A binder for this site on the bacterial ribosomal silencing factor RsfS faced a mixed chemical problem. Aromatic and aliphatic side chains on helices and strands lay beside loops rich in polar and charged groups. Covering nonpolar surface is generally favorable, whereas a polar group stripped of water needs a replacement partner.

Target sequence: MSEMAISMKEKVELIKKVMEDKKAKNIIDINVGLKSSIADYFVICTGNTNKTIQAIADELTEKMELENLKILSISGYRDANWILIDFGDIIVHVFDEDTRDFYRIEELWS

Starting nanobody: EVQLVESGGGLVQPGGSLRLSCAASGVTFRTLIMGWFRQAPGKGREFVATHQDRGGRVRTNYADSVKGRFTISRDNAGNSVYLQMNSLRAEDTAVYYCLFLLTDSVTGDSPGYYWGQGTQVTVSS

This is the structural model for those sequences.
């Protein structure tokens, strides 16, 4: 494929587009690097059902591997109340509504 | 199952130093982010410092108010995080909390987001 890698910001936008296409709600990104020289991002969304949450994670896995964004780990896939995908410089959180409201991760980091 | 225990707080004079420790216990886990936050009376929790391991590269971030005075680090096993606090000021007085974002097992079957109980730091003449 192309010799050119896409930028970190472009990867974040692609993740958000995949989430939109899979009907995720309340999609946000947060720069958790606090203006460091290397940007670190959370990308967070909500899925309606465990199946939708898994489908979002599946699509992200496929699409982001094509963009040379390697998966370091994936957690919580089976129960799908909260799937965490570690892409290295980007951590994706796919929550159900109750779990997202419980942890309120975005409030602390924004 | 996972418990975070802070220690090292206390009463110290302005200009003094303290070293906070936060130890995780329970099952084996992989830590993604470790951090310190603090809460002064009547205020919300505020960010102090984070430590992240990104594919073997260590990244640290600090709030502007502590940059140059505080240093975050961890032990080799990754079960403990530390905050070295130097040149302490009255405005550093707060309850300090550690935070871990982690997987609950080596296989990464469950993510986890855990806070410690807090340790009091009081900087007073």
């Amino acid at each position: 494929m192309s010799e050119m890698a896409i930028s970190m910001k472009e990867k974040v936008e692609l993740i958000k587009k995949v989430m939109e296409d899979k009907k995720a709600k309340n999609i946000i990104d947060i720069n958790v690097g606090l203006k460091s020289s290397i940007a670190d991002y959370f990308v967070i969304c909500t899925g309606n059902t465990n199946k939708t949450i898994q489908a979002i994670a599946d699509e992200l896995t496929e699409k982001m591997e094509l963009e040379n964004l390697k998966i370091l780990s994936i957690s919580g896939y089976r129960d799908a109340n909260w799937i965490l995908i570690d892409f290295g410089d980007i951590i994706v959180h796919v929550f159900d509504e109750d779990t997202r409201d419980f942890y309120r991760i975005e409030e602390l980091w924004s | 199952e996972v418990q975070l225990v802070e220690s090292g707080g206390g009463l110290v004079q302005p200009g003094g130093s303290l070293r906070l420790s936060c130890a995780a216990s329970g099952v084996t886990f992989r830590t993604l982010i470790m951090g310190w936050f603090r809460q002064a009376p009547g205020k919300g929790r505020e960010f102090v410092a984070t430590h992240q391991d990104r594919g073997g590269r260590v990244r640290t971030n600090y709030a502007d108010s502590v940059k140059g005075r505080f240093t975050i680090s961890r032990d080799n096993a990754g079960n403990s995080v530390y905050l070295q606090m130097n040149s302490l000021r009255a405005e550093d007085t707060a309850v300090y909390y550690c935070l871990f974002l982690l997987t609950d097992s080596v296989t990464g079957d469950s993510p986890g987001y855990y806070w410690g109980q807090g340790t009091q730091v009081t900087v007073s003449s």

Numbering is sequential along each chain, not by an antibody scheme. All structures and outcomes here were computed, so they are plausible predictions that no measurement has verified. Each trial mutated the incumbent, the best binder design up to that point.

## Trial 1: P111V

Binder Pro111, in CDR3, rested on target Ser75, Trp82 and Leu84. Against RsfS, P111V made for a far worse predicted binder. Valine kept those partners, while a backbone hydrogen bond to target Gly76 passed from binder Asp109 to Gly108. The contacts did not explain so large a loss.

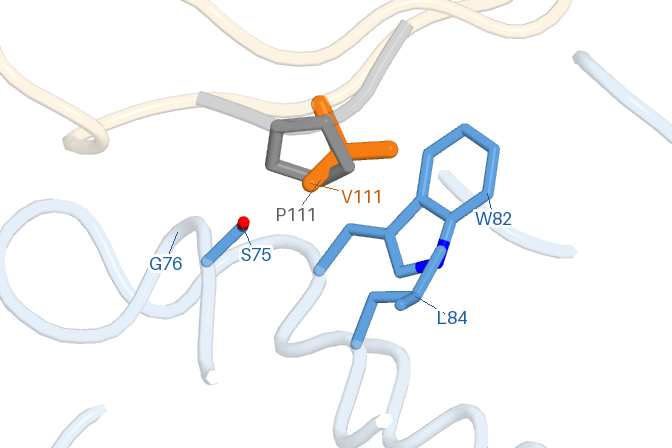
P111V beside target Ser75, Gly76, Trp82 and Leu84, with the old side chain gray, the new one orange and target residues blue. Here and below, any dashes link polar atoms that lie close in one sampled model; the discussion ignores those that don't recur across predictions.

## Trial 2: L32E

Binder Leu32, in CDR1, lay against target Leu84. Once L32E was made, the binder was expected to grip far more loosely than the incumbent. It could not be placed reliably on the target, possibly because a carboxylate suited this nonpolar contact poorly.

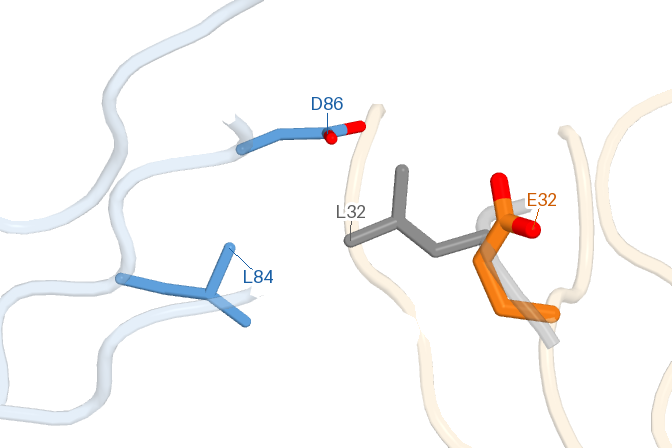
L32E with target Leu84 and Asp86.

## Trial 3: R59S/D109S/Y113D

Binder Arg59, in CDR2, formed salt bridges with target Asp40 and Asp89. In CDR3, Asp109 bonded backbone to backbone with target Gly76, and Tyr113 covered target Trp82, Tyr103 and Ile105. When R59S/D109S/Y113D was evaluated, the predicted result was a far looser binder. The pose shifted, Ser59 had no stable partner, and Asp113 approached target Asp79, although Ser109 kept the backbone bond. Lost salt bridges, lost packing and charge repulsion could all have contributed.

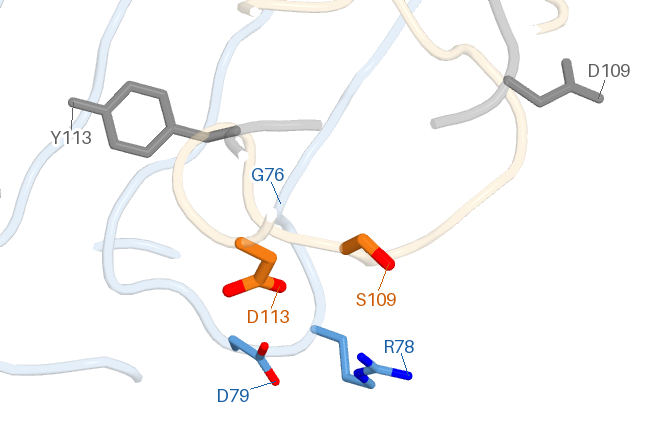
Y113D/D109S near target Gly76, Arg78 and Asp79, with the old binder overlaid on the new pose.

## Trial 4: Q52S/Y113L

Binder Gln52, in CDR2, hydrogen-bonded to target Asp40, while Tyr113 still met target Trp82, Tyr103 and Ile105. Q52S/Y113L made for a better predicted binder, which became the incumbent. Ser52 only grazed target Asp40, and Leu113 settled against target Tyr103 and Leu108. Leucine may have fitted this helical surface better, but neither mutation was tested alone.

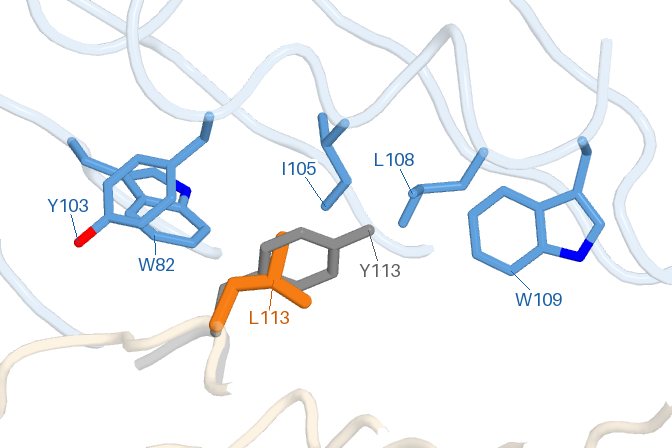
Y113L among target Trp82, Tyr103, Ile105, Leu108 and Trp109.

## Trial 5: L99Q/P111A

In CDR3, Leu99 touched target Leu108, and Pro111 spanned target Ser75, Trp82 and Leu84. With L99Q/P111A in place, the modelled grip was far looser than the incumbent's. Gln99 merely brushed target Leu108 and Trp109, and Ala111 reached only Trp82, suggesting a loss of nonpolar packing.

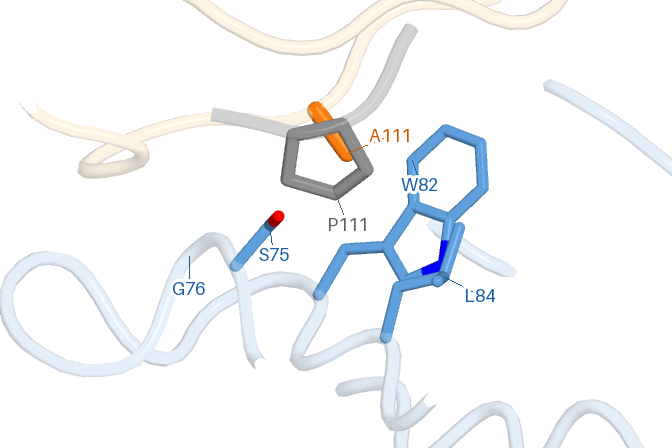
P111A with target Ser75, Gly76, Trp82 and Leu84.

## Trial 6: I33E

Binder Ile33, in CDR1, leaned on target Phe42. Evaluation of I33E predicted a tighter binder than the incumbent, and the mutation was carried forward. Glu33 hydrogen-bonded to target Ser36 and Ser37, including the Ser37 backbone, and lay against Ile38 and Trp109. These bonds probably repaid the cost of desolvating the carboxylate, even though binder Arg54 and Arg59 each lost a salt bridge.

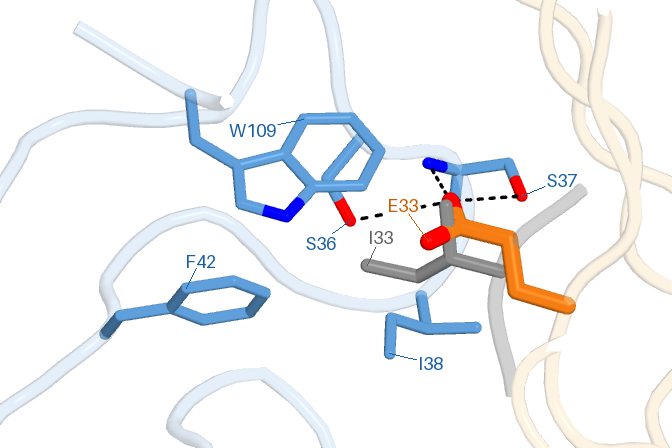
I33E with target Ser36, Ser37, Ile38, Phe42 and Trp109.

## Trial 7: L113G

Binder Leu113 now sat against target Trp82 and Tyr103. L113G made for a far worse binder in the model. Glycine scarcely reached either ring, so lost hydrophobic contact was the likely cause, perhaps compounded by a more flexible loop.

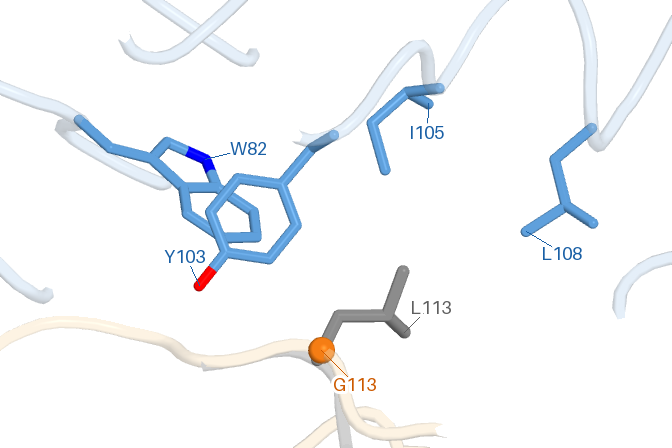
L113G with target Trp82, Tyr103, Ile105 and Leu108.

## Trial 8: L32I/L101Q

Binder Leu32 contacted target Ile38 and Leu84, and Leu101, in CDR3, contacted target Trp82. After L32I/L101Q, the binder was predicted to grip about as tightly as the incumbent, which was retained. Ile32 kept only target Ile38, and Gln101 skimmed Trp82 and Leu84. Both positions apparently allowed some uncharged alternatives.

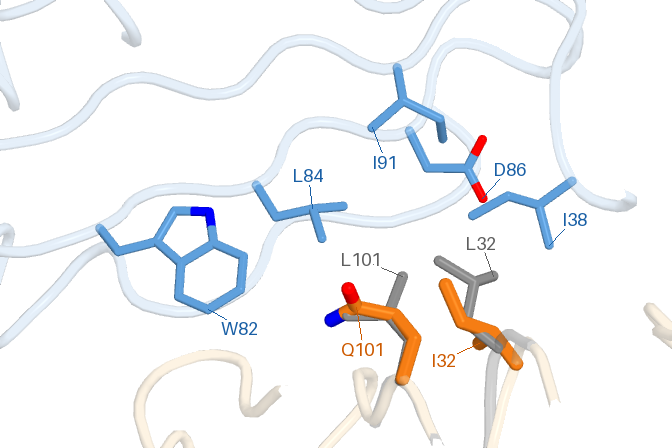
L32I/L101Q with target Ile38, Trp82, Leu84, Asp86 and Ile91.

## Trial 9: R54W/R59F/G108D

In CDR2, Arg54 and Arg59 paired with target Asp86 and Asp40, respectively, while Gly108 in CDR3 lightly touched target Gly76 and Tyr77. R54W/R59F/G108D yielded a far looser computed binder. Trp54 met target Ile38 and hydrogen-bonded to Asp86, Phe59 lay on target Ser37, and binder Asp108 remained peripheral. The aromatic contacts probably could not replace the salt bridges, though no mutation was isolated.

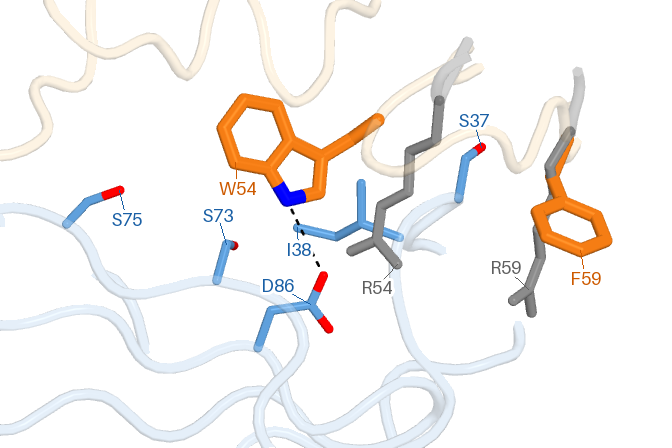
R54W/R59F near target Ser37, Ile38 and Asp86, with the old binder overlaid on the new pose.

## Trial 10: R54K/V58T/P111V

Binder Arg54 engaged target Asp86 and the backbones of Ile38 and Gly88. Val58, also in CDR2, had no lasting contact, and Pro111 covered target Ser75, Trp82 and Leu84. R54K/V58T/P111V made for a better predicted binder and a new incumbent.

Lys54 and Val111 preserved those contacts, and Thr58 stayed unengaged. Binder Asp109 traded its backbone bond with target Gly76 for one with Asp79, and binder Arg59 gained a bond to the backbone of target Ala39. Since P111V alone had fared badly in the starting design, its effect seemed to depend on the surrounding sequence.

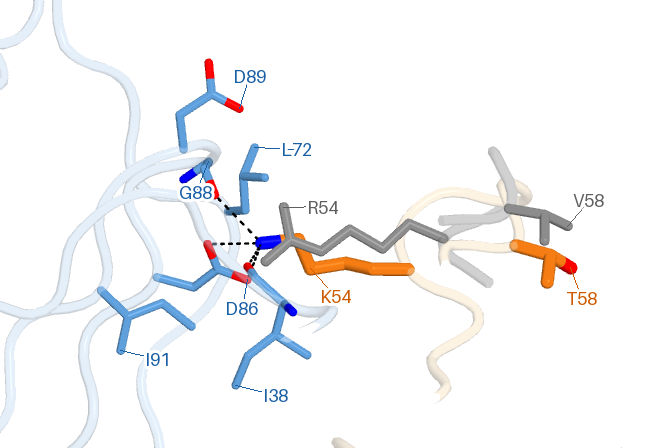
R54K/V58T with target Ile38, Asp86, Gly88 and Asp89.

## Trial 11: L101K/V111S

Binder Leu101 and Val111 shared target Trp82, with the valine also reaching Ser75 and Leu84. Once L101K/V111S was made, the expected grip was far looser. Both new residues packed against Trp82 alone. Reduced coverage of the target's strands, or a charge beside nonpolar surface, may have been responsible.

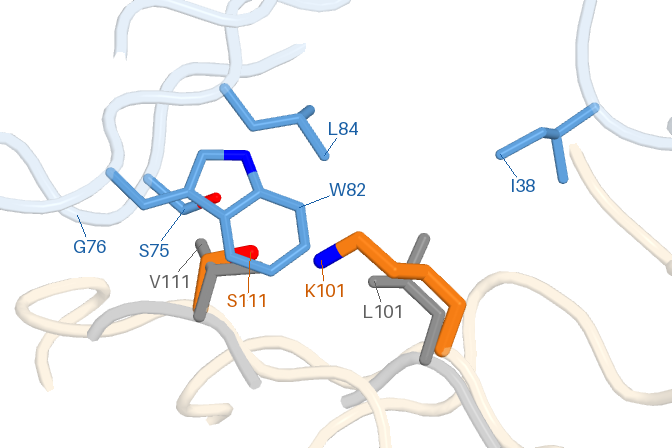
L101K/V111S with target Ser75, Trp82 and Leu84.

## Trial 12: E33L/T50Y/V111E

Binder Glu33 bonded to target Ser36 and Ser37, Thr50 in CDR2 met target Trp109 and the Lys35 backbone, and Val111 covered target Ser75, Trp82 and Leu84. On evaluation, E33L/T50Y/V111E gave a far looser predicted binder. No dependable pose emerged, so lost hydrogen bonds, crowding and buried charge remained conjectures.

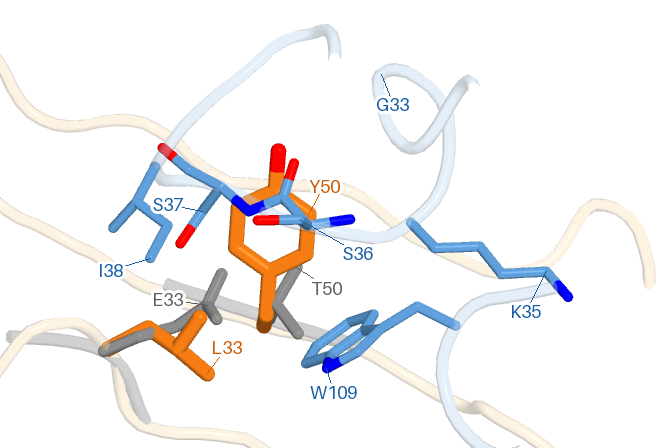
E33L/T50Y overlaid on the earlier design's pose, near target Lys35, Ser36, Ser37 and Trp109.

## Trial 13: S52R

Binder Ser52 now hydrogen-bonded to target Ser37 through both side chain and backbone. S52R made for a far worse modelled binder. Arg52 lay on target Ile38 instead, and binder His51 and Arg59 also lost bonds to that loop. Arginine was probably too bulky for this close network.

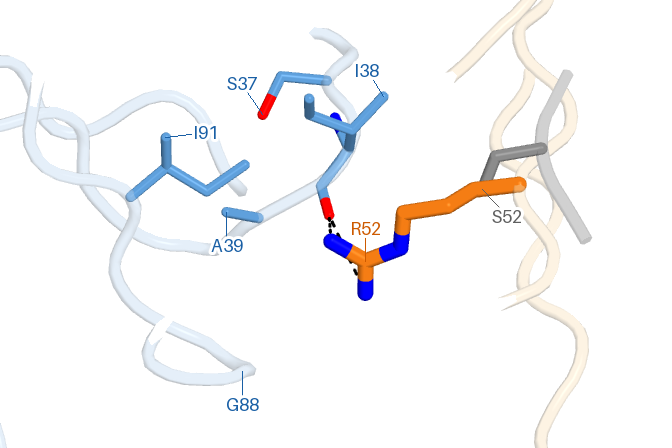
S52R with target Ser37, Ile38 and Ala39.

## Trial 14: G112V

Binder Gly112, in CDR3, made glancing contact with target Trp82 and Tyr103. With G112V, the binder was expected to hold about as tightly as the incumbent, which stayed. Valine hardly touched those rings either, so its bulk presumably buried little extra surface.

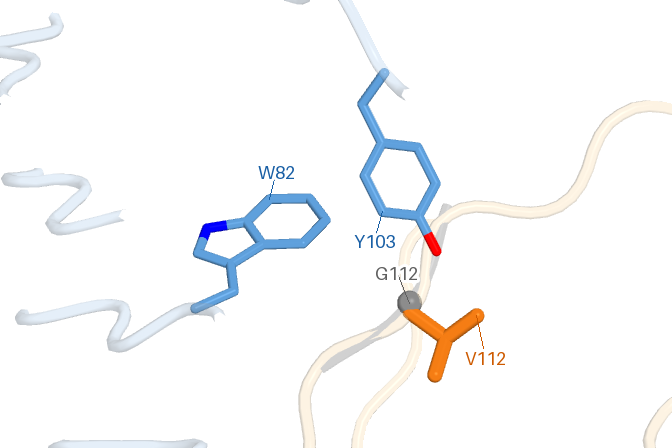
G112V beside target Trp82 and Tyr103.

## Trial 15: E33L/L113V

Binder Glu33 held target Ser36 and Ser37, and Leu113 abutted target Trp82 and Tyr103. The binder resulting from E33L/L113V was predicted to be far looser than the incumbent. Val113 kept both partners, while Leu33 touched target Ser37, Ile38 and Trp109 without hydrogen bonding, and CDR2's bonds to Ser37 rearranged. Losing the carboxylate was a likely cause, although the shorter valine may have contributed.

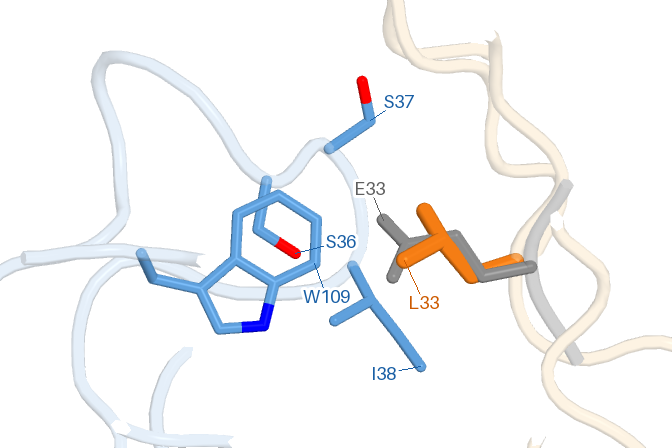
E33L with target Ser36, Ser37, Ile38 and Trp109.

## Trial 16: L99D/L113I

Binder Leu99 now rested on target Trp109, and Leu113 on target Trp82 and Tyr103. L99D/L113I made for a worse predicted binder. Ile113 retained both rings, but Asp99 only grazed target Leu108, and binder Glu33 lost a bond to target Ser37. Aspartate plausibly suited the nonpolar helix poorly.

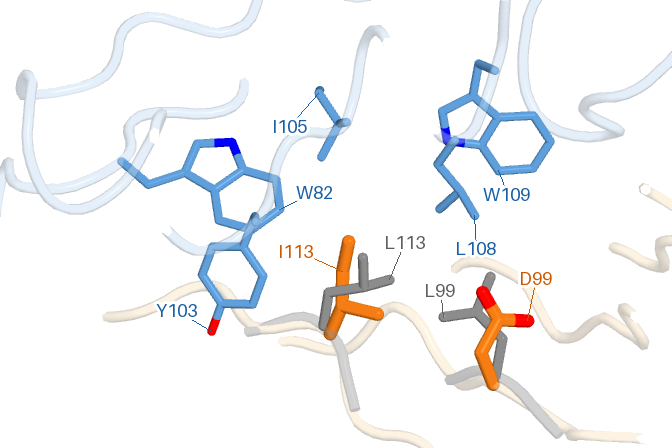
L99D/L113I with target Trp82, Tyr103, Leu108 and Trp109.

## Trial 17: L99G

Binder Leu99, still against target Trp109, was this time mutated alone. Once L99G was made, the computed grip was looser than the incumbent's. Glycine made no persistent contact, suggesting that leucine's packing had been useful.

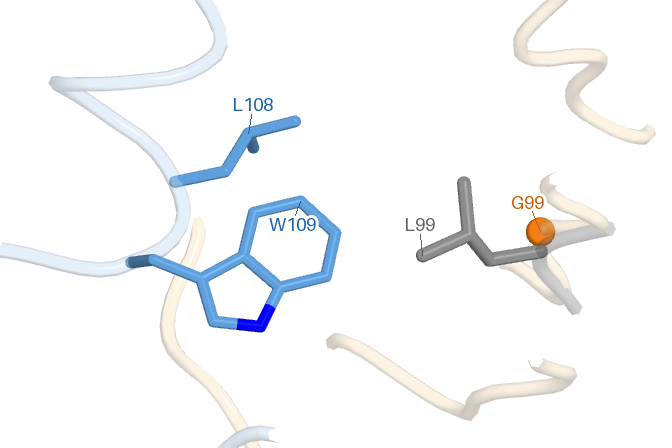
L99G beside target Leu108 and Trp109.

## Trial 18: E33D/D109T/L113V

Binder Glu33 bonded to target Ser36 and Ser37, Asp109 to target Arg78 and the Asp79 backbone, and Leu113 touched target Trp82 and Tyr103. Evaluating E33D/D109T/L113V predicted a far looser binder. Asp33 reached only target Ile38, Thr109 touched its partners without the salt bridge or backbone bond, and Val113 kept both rings. Aspartate may have been too short for the serines, but the three effects could not be separated.

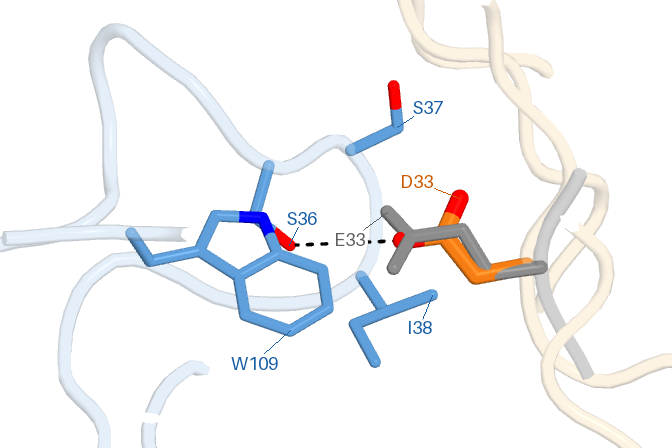
E33D with target Ser36, Ser37, Ile38 and Trp109.

## The design and its lessons

The best design came from trial 10. It carried I33E/Q52S/R54K/V58T/P111V/Y113L and was predicted to bind far better than the start, with a confidently modelled interface.

Final nanobody: EVQLVESGGGLVQPGGSLRLSCAASGVTFRTLEMGWFRQAPGKGREFVATHSDKGGRTRTNYADSVKGRFTISRDNAGNSVYLQMNSLRAEDTAVYYCLFLLTDSVTGDSVGLYWGQGTQVTVSS

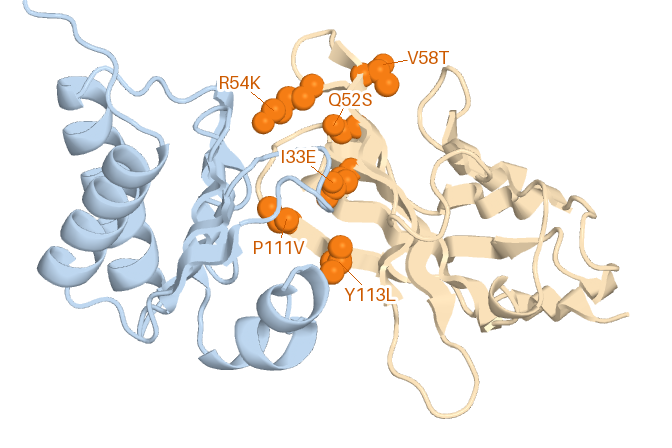
The final complex, with the target pale blue, the binder pale orange and side chains differing from the start as orange spheres.

Along the target's loop around Ser36 and Ser37, the predictions favored well-fitted hydrogen-bond partners: glutamate at binder position 33, the only improvement traced to a single mutation, and a small serine at 52. They also favored positive side chains at binder positions 54 and 59, facing target Asp86 and Asp40, while binder Asp109 paired with target Arg78.

Over target Trp82, Leu84, Tyr103, Leu108 and Trp109, they favored nonpolar cover from binder Leu99, Val111 and Leu113, supported by Leu101 and framework Phe37 and Trp115. They disfavored glycine at binder positions 99 and 113, arginine at 52 and glutamate at 32. Combinations that replaced binder Glu33 or Arg59, or put charge at 99, 101, 111 or 113, also fared poorly, though the evidence against each such mutation was less direct.